Side-chain changes in a minibinder against Bacillus subtilis YkuK

The target is the uncharacterized protein YkuK of Bacillus subtilis: MADSFLFYNLSEAQMTFQDVMERLKAFVQKDPRSSYVLSIGTDSQVYRDYTKFITALHLHRTGKGAWGCLKNHTVDRPIHSLREKISLETAYSQETAAHILDGHLMDITDLLLPFTGEGADLTFEVHLDIGKKGLTKDLIQEMTGRITSMGIEAKIKPDSYTAFSYANRFTK

The starting design is a minibinder of 88 residues: MSEKELKARAKLLYKLVRYQFRFLMRRVGKGDPSAILDELRSLRDFIRELGRNPRFFSGEQQRYLAEAARRLKEMIARKERERDRERQ

Structure prediction before any mutation:
């Protein structure tokens, strides 16, 4: 069941992906003469009977605030394997990233192109929680490789904190 | 438009090409063949237009754009041959 590719934040619940894109474009349109970083990150928490993943989508207007939203994913078992957790986190981030790449990144770029001489810019990134204890160099390379194979910049700590900070406010 | 402005615009468009090229290459064998062929042609044409002004790109960027264009041309030809065989 592809029931709900739905997002929420403190202001709105049950936003469709199209709703999210409309909000991102509106945020850019309010100040198209700025540099933007669009980032995606997924974090997880293991509970007794399930594992909760939260994917954050975050648009930062450098020096001038941000807009963001979250999407929940639940797996009906506790996942204790660090490799399995980071692989799923990466996969959930890739899922949201693929939707954005499918035409929507062009739409945002079009809003900024007239103003590139005035500092307008867009960078699209996936943030990986690579600071987790126990990650090997090979696992880090594998996960970052999955992201860069999509054409997206992969960020690790300390450069990846923004998306995870937003998501952590909603993860217990 | 000033040289500085044109370079800033080219920088953003180059990033867009990188994002879209890799995304398309992941889908070339999986999506609707007609839609994929249209996407391949559109991106090829976009890269050709950027290539008319190579001075706005670094040597590394120029090499990336040329390689992307070459791969797109190969994929387009392959998809066209596949369609032609199906109609025989």
């Amino acid at each position: 069941m592809a029931d709900s590719f739905l997002f929420y934040n403190l202001s709105e619940a049950q936003m469709t992906f199209q709703d999210v894109m409309e909000r991102l474009k509106a945020f850019v349109q309010k100040d198209p003469r700025s540099s933007y970083v669009l980032s995606i990150g997924t974090d997880s928490q293991v509970y007794r009977d399930y594992t909760k993943f939260i994917t954050a989508l975050h648009l930062h207007r450098t020096g001038k605030g941000a807009w963001g939203c979250l999407k929940n994913h639940t797996v009906d078992r506790p996942i204790h394997s660090l490799r399995e957790k980071i692989s799923l986190e990466t996969a959930y981030s890739q899922e949201t990233a693929a939707h954005i790449l499918d035409g929507h990144l062009m739409d945002i770029t079009d809003l900024l192109l007239p103003f590139t001489g005035e500092g307008a810019d867009l960078t699209f990134e996936v943030h990986l929680d690579i600071g987790k204890k126990g990650l090997t160099k090979d696992l880090i390379q594998e996960m970052t490789g999955r992201i860069t194979s999509m054409g997206i910049e992969a960020k690790i700590k300390p450069d990846s904190y923004t998306a995870f900070s937003y998501a952590n406010r909603f993860t217990k | 438009m000033s040289e500085k402005e044109l370079k800033a615009r080219a920088k953003l468009l180059y990033k867009l090409v990188r994002y879209q090229f890799r995304f398309l290459m992941r889908r070339v064998g999986k999506g609707d063949p007609s839609a994929i062929l249209d996407e391949l042609r559109s991106l090829r044409d976009f890269i050709r237009e950027l290539g008319r002004n190579p001075r706005f790109f670094s040597g590394e960027q120029q090499r990336y754009l040329a390689e992307a264009a070459r791969r797109l041309k190969e994929m387009i030809a392959r998809k066209e041959r596949e369609r032609d065989r199906e109609r025989q």

The site on YkuK centres on a largely helical stretch, where the nonpolar Leu101, Leu105, Met106 and Leu113 lie among acidic residues. It also takes in a strand, Asp121 to Phe124, and a patch around Met150. The starting binder lays its first helix across this surface. All structures and binding effects described here come from computation, not experiment. Each trial changes binder residues in the parent, the best design so far, and a change is carried forward only where stated.

Trial 1 changes Ser42 to Arg in the second helix, where the serine has no lasting contact with YkuK. Modeling suggests that the binder gains affinity, and this variant becomes the parent. The arginine finds no steady partner either, so the contacts do not explain the gain.

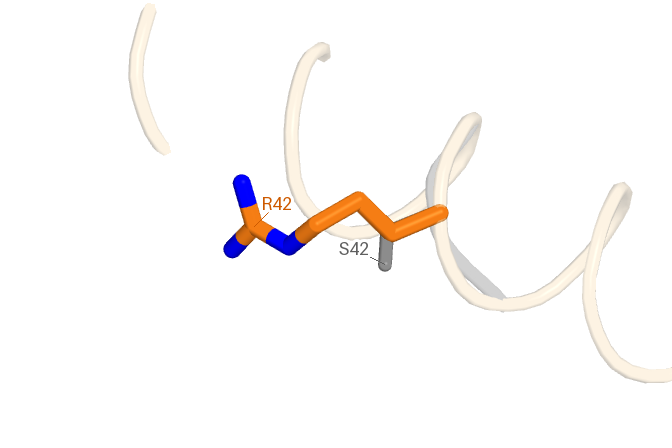
Ser42 to Arg, with the old side chain gray and the new one orange; target residues, blue in the close-ups, are too distant to appear here. Each close-up shows one of several predicted models, with close polar atoms joined by dashes; the discussion ignores those that don't recur across predictions.

Trial 2 changes Ile36 to Ser, at another second-helix position out of contact with the target. Predicted binding is essentially unchanged. The serine also stays clear of YkuK, and the loss of packing between binder Leu16 and target Met106 carries no evident cost.

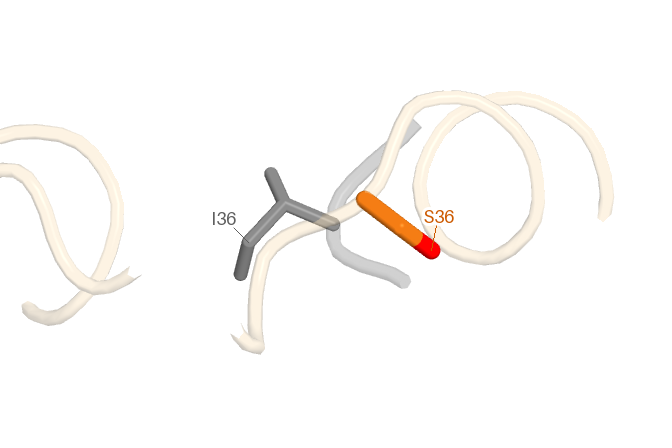
Ile36 to Ser, with no target residue near enough to draw.

Trial 3 changes Lys15 to Asn and Asp38 to Glu. Lys15, in the first helix, forms a salt bridge with target Asp121 and hydrogen bonds with Thr123 and the Leu122 backbone; Asp38 lies off the interface. The binder is expected to hold on about as tightly as the parent does. Asn15 only grazes the strand, but binder Lys11 takes up the salt bridge, which may compensate.

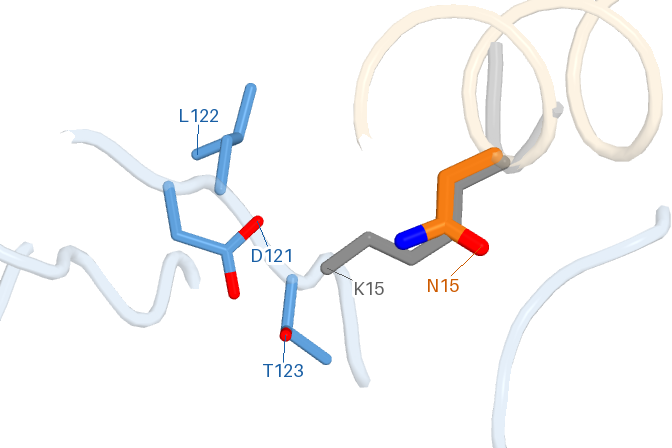
Lys15 to Asn, beside target Asp121, Leu122 and Thr123.

Trial 4 changes Phe23 to Tyr, where the first-helix ring rests against target Ala98, Leu101 and Asp102. The modelled variant performs like the parent. Tyrosine keeps that packing and adds a hydrogen bond to the Ala98 backbone, which perhaps only repays the cost of taking its hydroxyl out of water.

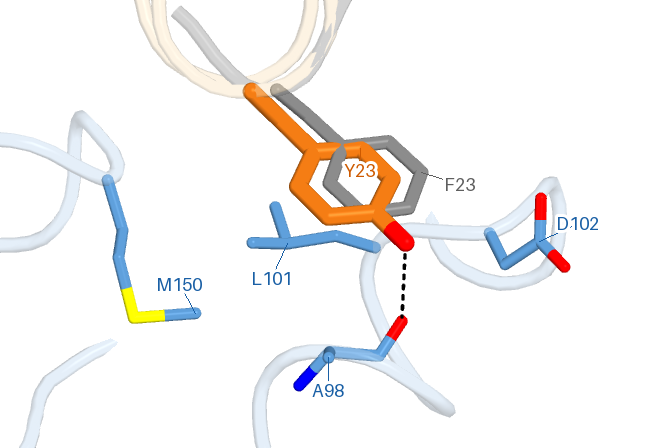
Phe23 to Tyr, with target Ala98, Leu101, Asp102 and Met150.

Trial 5 changes Gln20 to Lys, replacing a first-helix amide that hydrogen-bonds to the backbone of target Leu101. The predicted association is weaker than in the parent. The variant cannot be placed reliably on YkuK; plausibly a charge is poorly accommodated beside the target's nonpolar side chains.

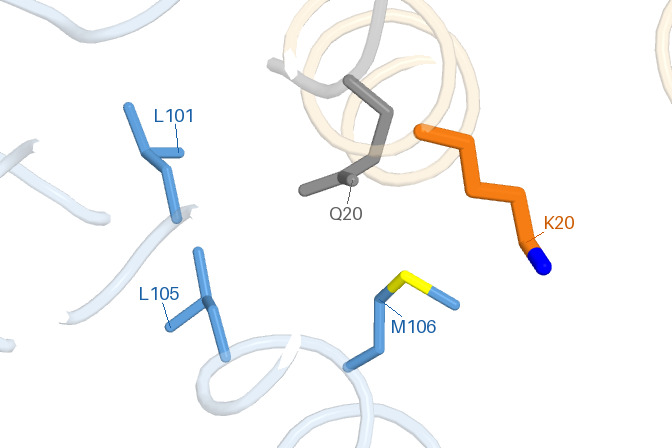
Gln20 to Lys, with target Leu101, Leu105 and Met106.

Trial 6 changes Leu13 to Tyr, where the first-helix leucine lies against target Leu113. Modeling suggests a large loss of affinity. No dependable bound structure emerges, but the larger, polar-tipped ring may not fit where the leucines met.

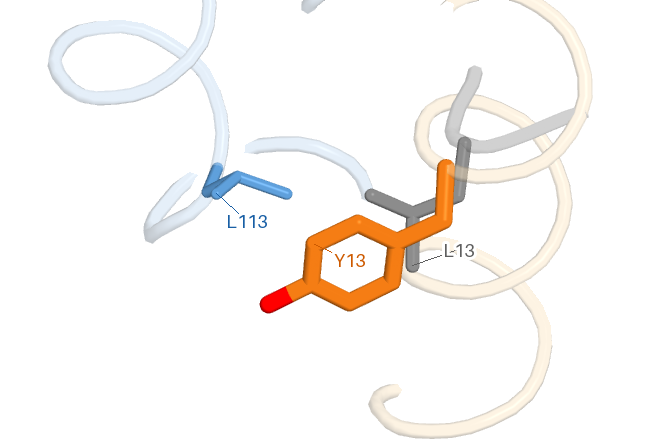
Leu13 to Tyr, next to target Leu113.

Trial 7 changes Ala8 to His, early in the first helix, where the methyl group meets Thr116 in a target loop. Computed binding is impaired. The new contacts are uncertain, although crowding is a reasonable inference where helix and loop approach so closely.

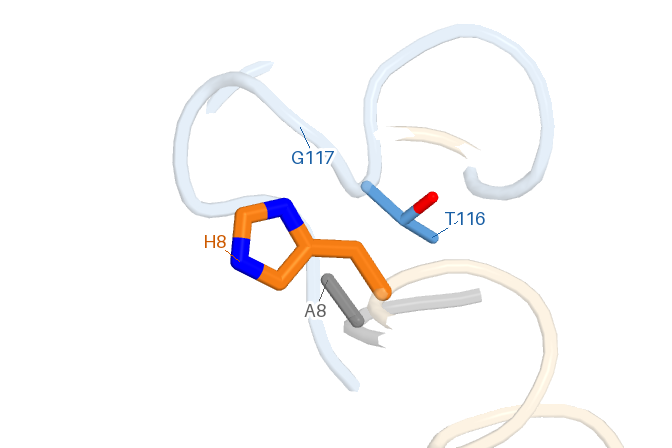
Ala8 to His, with target Thr116 and Gly117.

Trial 8 changes Phe23 to His, altering the ring that covers target Ala98, Leu101 and Asp102. The binder is predicted to hold on about as tightly as the parent. Histidine still touches Leu101 and hydrogen-bonds to Asp102, which also gains a salt bridge from binder Arg27. Polar contacts appear to offset the reduced packing.

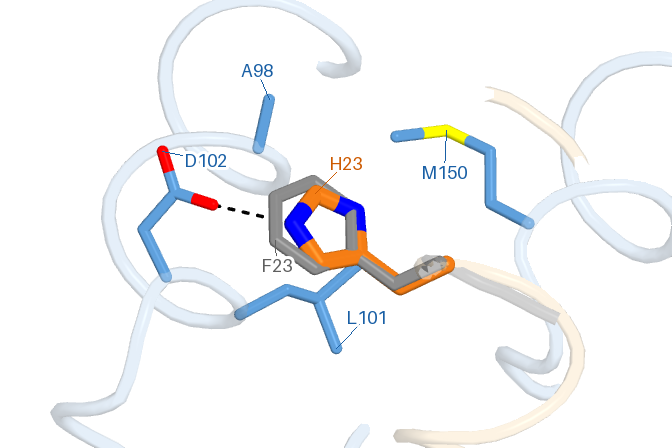
Phe23 to His, with target Ala98, Leu101, Asp102 and Met150.

Trial 9 changes Arg22 to Tyr in the first helix, where the arginine lies along target Ser149, Met150 and Gly151. In the prediction, the variant underperforms the parent by a wide margin. Its bound arrangement is unresolved; a rigid ring may be unable to bend away from this patch as arginine can.

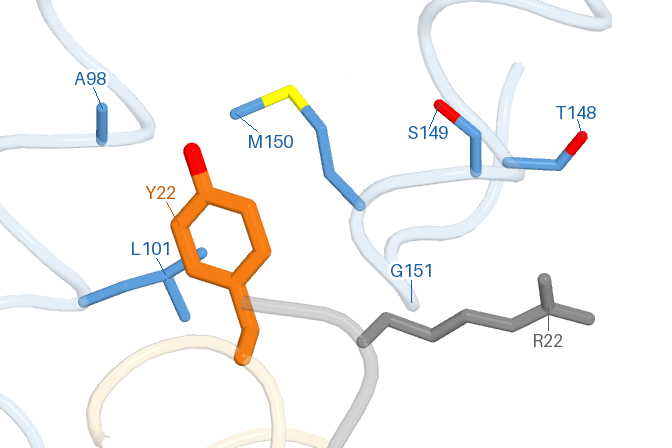
Arg22 to Tyr, with target Ala98, Leu101 and Thr148 through Gly151.

Trial 10 changes Tyr19 to Phe and Gln20 to Tyr. In the parent, Tyr19 contacts target Leu105, Phe124 and Ile152 and hydrogen-bonds to the Phe124 backbone, while Gln20 bonds to the Leu101 backbone. The computed association is weaker. Phe19 keeps nonpolar contacts but lacks the bonding hydroxyl, and Tyr20 bonds instead to the backbone of target Leu105 and Met106. Either change could be responsible.

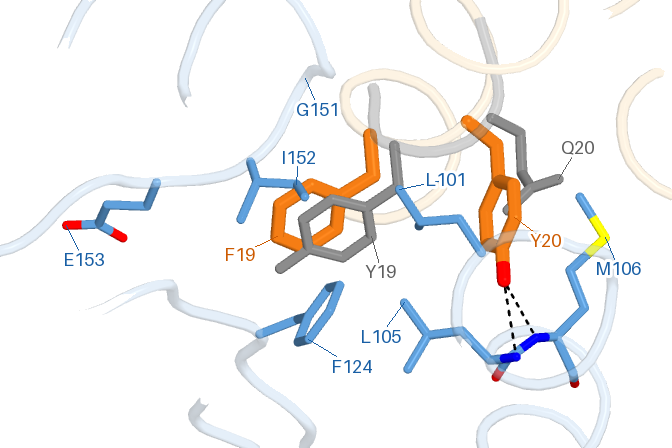
Tyr19 to Phe and Gln20 to Tyr, among target residues including Leu101, Leu105, Met106, Phe124 and Ile152.

Trial 11 changes Gln20 to Met, removing the amide that bonds to target Leu101. Modeling suggests that the binder probably loses affinity. Methionine settles against target Met106, but nonpolar contact seems an incomplete substitute for the backbone hydrogen bond.

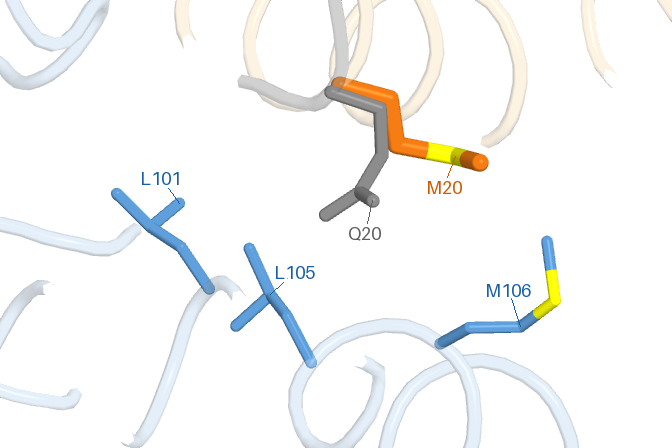
Gln20 to Met, with target Leu101, Leu105 and Met106.

Trial 12 changes Ala8 to Gly and Arg26 to Gly, toward opposite ends of the first helix. Ala8 touches target Thr116, and Arg26 bonds to target Ser149 and leans on Met150. Predicted binding is about the same. These contacts largely vanish while binder Lys11 pairs with target Asp121, so they either contribute little or are compensated.

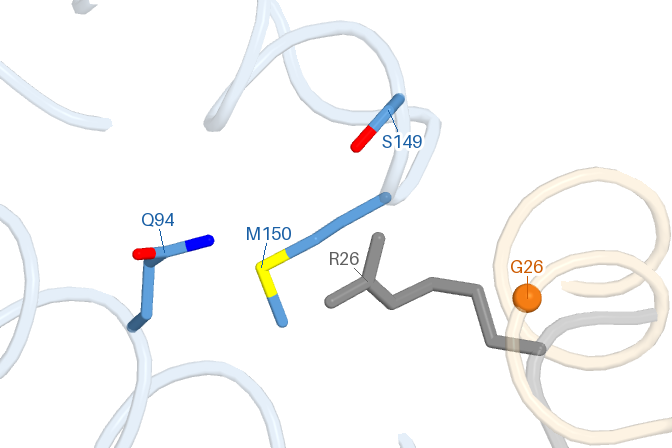
Arg26 to Gly, with target Gln94, Ser149 and Met150.

Trial 13 changes Arg22 to Ser, shortening the side chain that runs along target Ser149 to Gly151. The binder is predicted to hold on far more tightly, and it becomes the parent. Serine only brushes the patch, yet binder Arg27 now forms a salt bridge with target Asp102, and binder Arg42 reaches target Met106 and Asp110. Taken with the tyrosine result, this suggests that bulk at position 22 keeps the binder from seating fully.

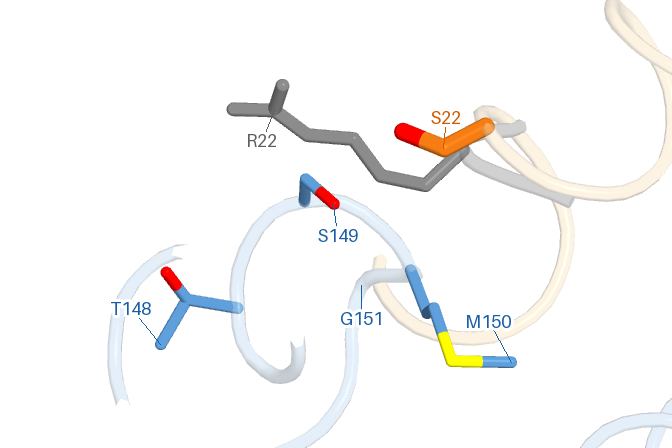
Arg22 to Ser, with target Thr148, Ser149, Met150 and Gly151.

Trial 14 changes Phe23 to Tyr in this new parent, where the ring still meets target Ala98, Leu101 and Asp102. The modelled variant performs like the parent. The hydrogen bond to the Ala98 backbone forms again, and again seems to add little.

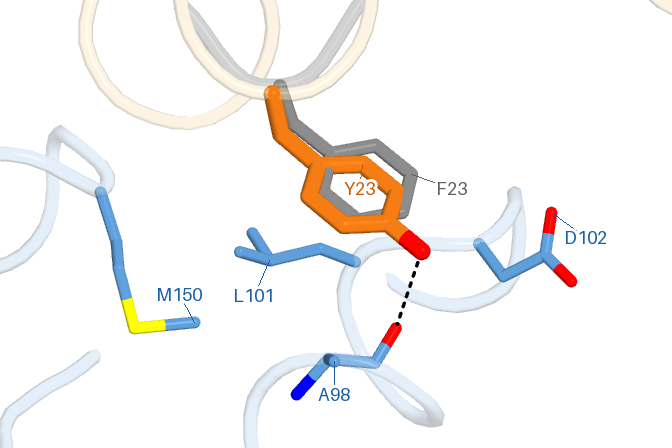
Phe23 to Tyr, beside target Ala98, Leu101, Asp102 and Met150.

Trial 15 changes Arg42 to Met, where the arginine now lies on target Met106 and pairs with Asp110. The predicted association is far weaker. Methionine makes no persistent contact, and the bridge from binder Arg27 to target Asp102 also disappears. A long chain without the charge is apparently not enough.

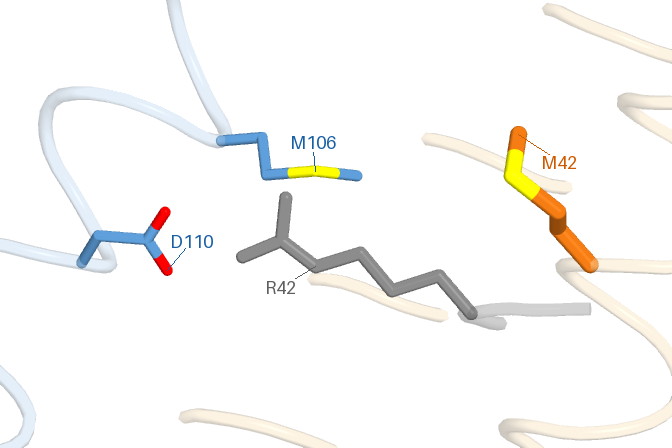
Arg42 to Met, with target Met106 and Asp110.

Trial 16 changes Leu12 to Arg, where the first-helix leucine nestles among target Thr109, Leu113, Thr116 and Leu122. Modeling suggests a large loss of affinity. No trustworthy pose results, probably because this largely nonpolar hollow cannot accept a long, charged side chain.

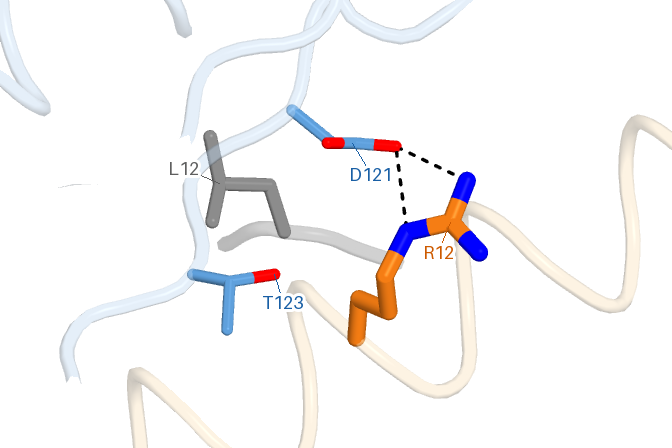
Leu12 to Arg, with the old binder laid onto the new pose and target Asp121 and Thr123 drawn.

Trial 17 changes Glu39 to Gln and Phe46 to Ala, both in the second helix. Glu39 has no stable partner on YkuK, while Phe46 touches target Met106. Computed binding is greatly improved, and both changes pass into the parent. Ala46 makes no contact, but Gln39 hydrogen-bonds to target Asp102 and the Gly103 backbone and lies against Met106. Binder Arg42 adds a salt bridge to target Asp107, and binder Leu43 meets Met106. Removing a negative charge near an acidic surface may help, as may shedding bulk, but the two effects cannot be separated.

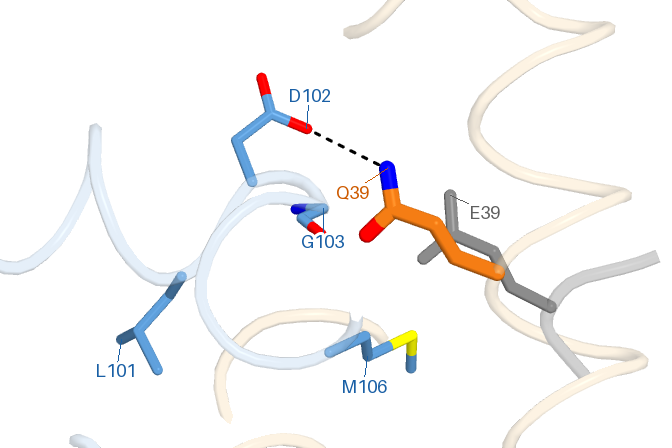
Glu39 to Gln, with target Leu101, Asp102, Gly103 and Met106.

Trial 18 changes Tyr19 to Arg and Gln39 to Tyr. Tyr19 contacts target Leu105, Thr123 and Phe124, bonding to the Phe124 backbone, and Gln39 bonds to target Asp102 and Gly103. The binder is expected to hold on about as tightly as the parent. Arg19 preserves the packing and bonds to the target's Leu122 backbone, while Tyr39 covers the same loop as glutamine without hydrogen bonds. Both positions may be tolerant, or the effects may cancel.

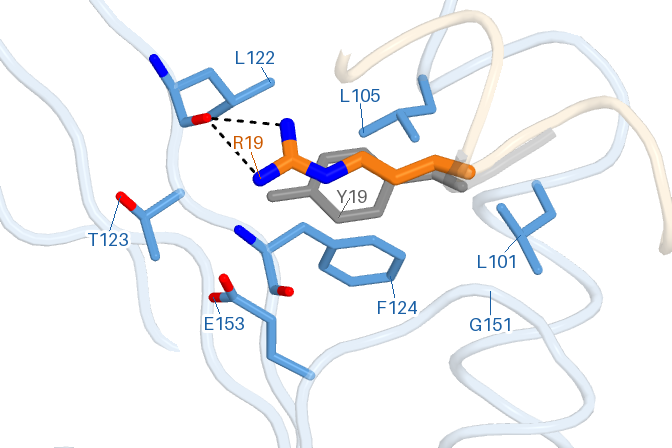
Tyr19 to Arg, among target residues including Leu105, Leu122, Thr123 and Phe124.

Trial 19 changes Arg42 to Asn, replacing the side chain that rests on target Met106 and pairs with Asp107 and Asp110. The variant is predicted to underperform the parent. The short, neutral asparagine scarcely reaches Met106, and the missing salt bridges are the likely cause.

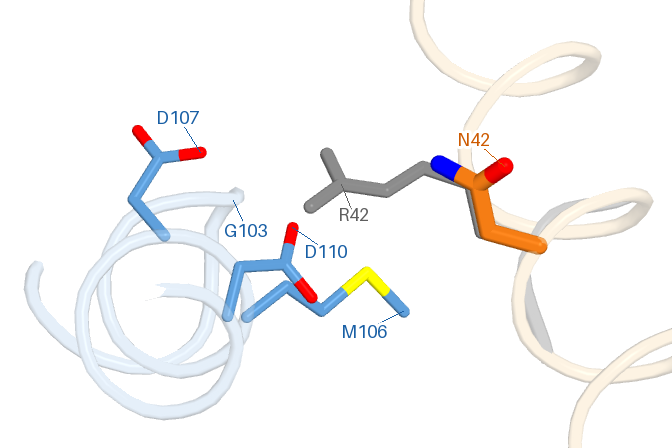
Arg42 to Asn, with target Gly103, Met106, Asp107 and Asp110.

The best design is that of trial 17, which is predicted to bind far better than the start. It carries Arg22 to Ser, Glu39 to Gln, Ser42 to Arg and Phe46 to Ala: MSEKELKARAKLLYKLVRYQFSFLMRRVGKGDPSAILDQLRRLRDAIRELGRNPRFFSGEQQRYLAEAARRLKEMIARKERERDRERQ

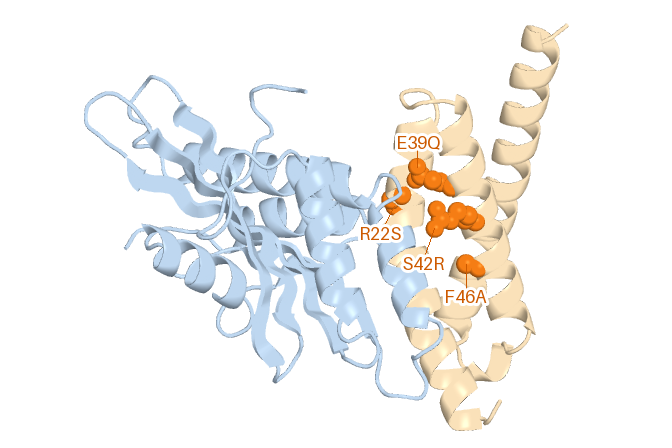
The whole final complex, with the target pale blue, the binder pale orange and the side chains that differ from the start as orange spheres.

Against YkuK, the predictions favor a first helix with leucines at positions 12 and 13 around target Leu113, and a glutamine at 20 to bond with the target's Leu101 backbone. Binder position 19 appears to suit a side chain that both packs against the target strand and hydrogen-bonds to its backbone, while 23 accepts Phe, Tyr or His. Small residues are favored at 8 and especially at 22, whereas the side chains of Lys15 and Arg26 seem replaceable.

On the second helix, the predictions favor arginine at 42, facing target Asp107 and Asp110, and a neutral residue at 39 together with alanine at 46. They argue against bulk at binder positions 8 and 22, tyrosine at 13, positive charge at 12 or 20, and loss of the positive charge at 42.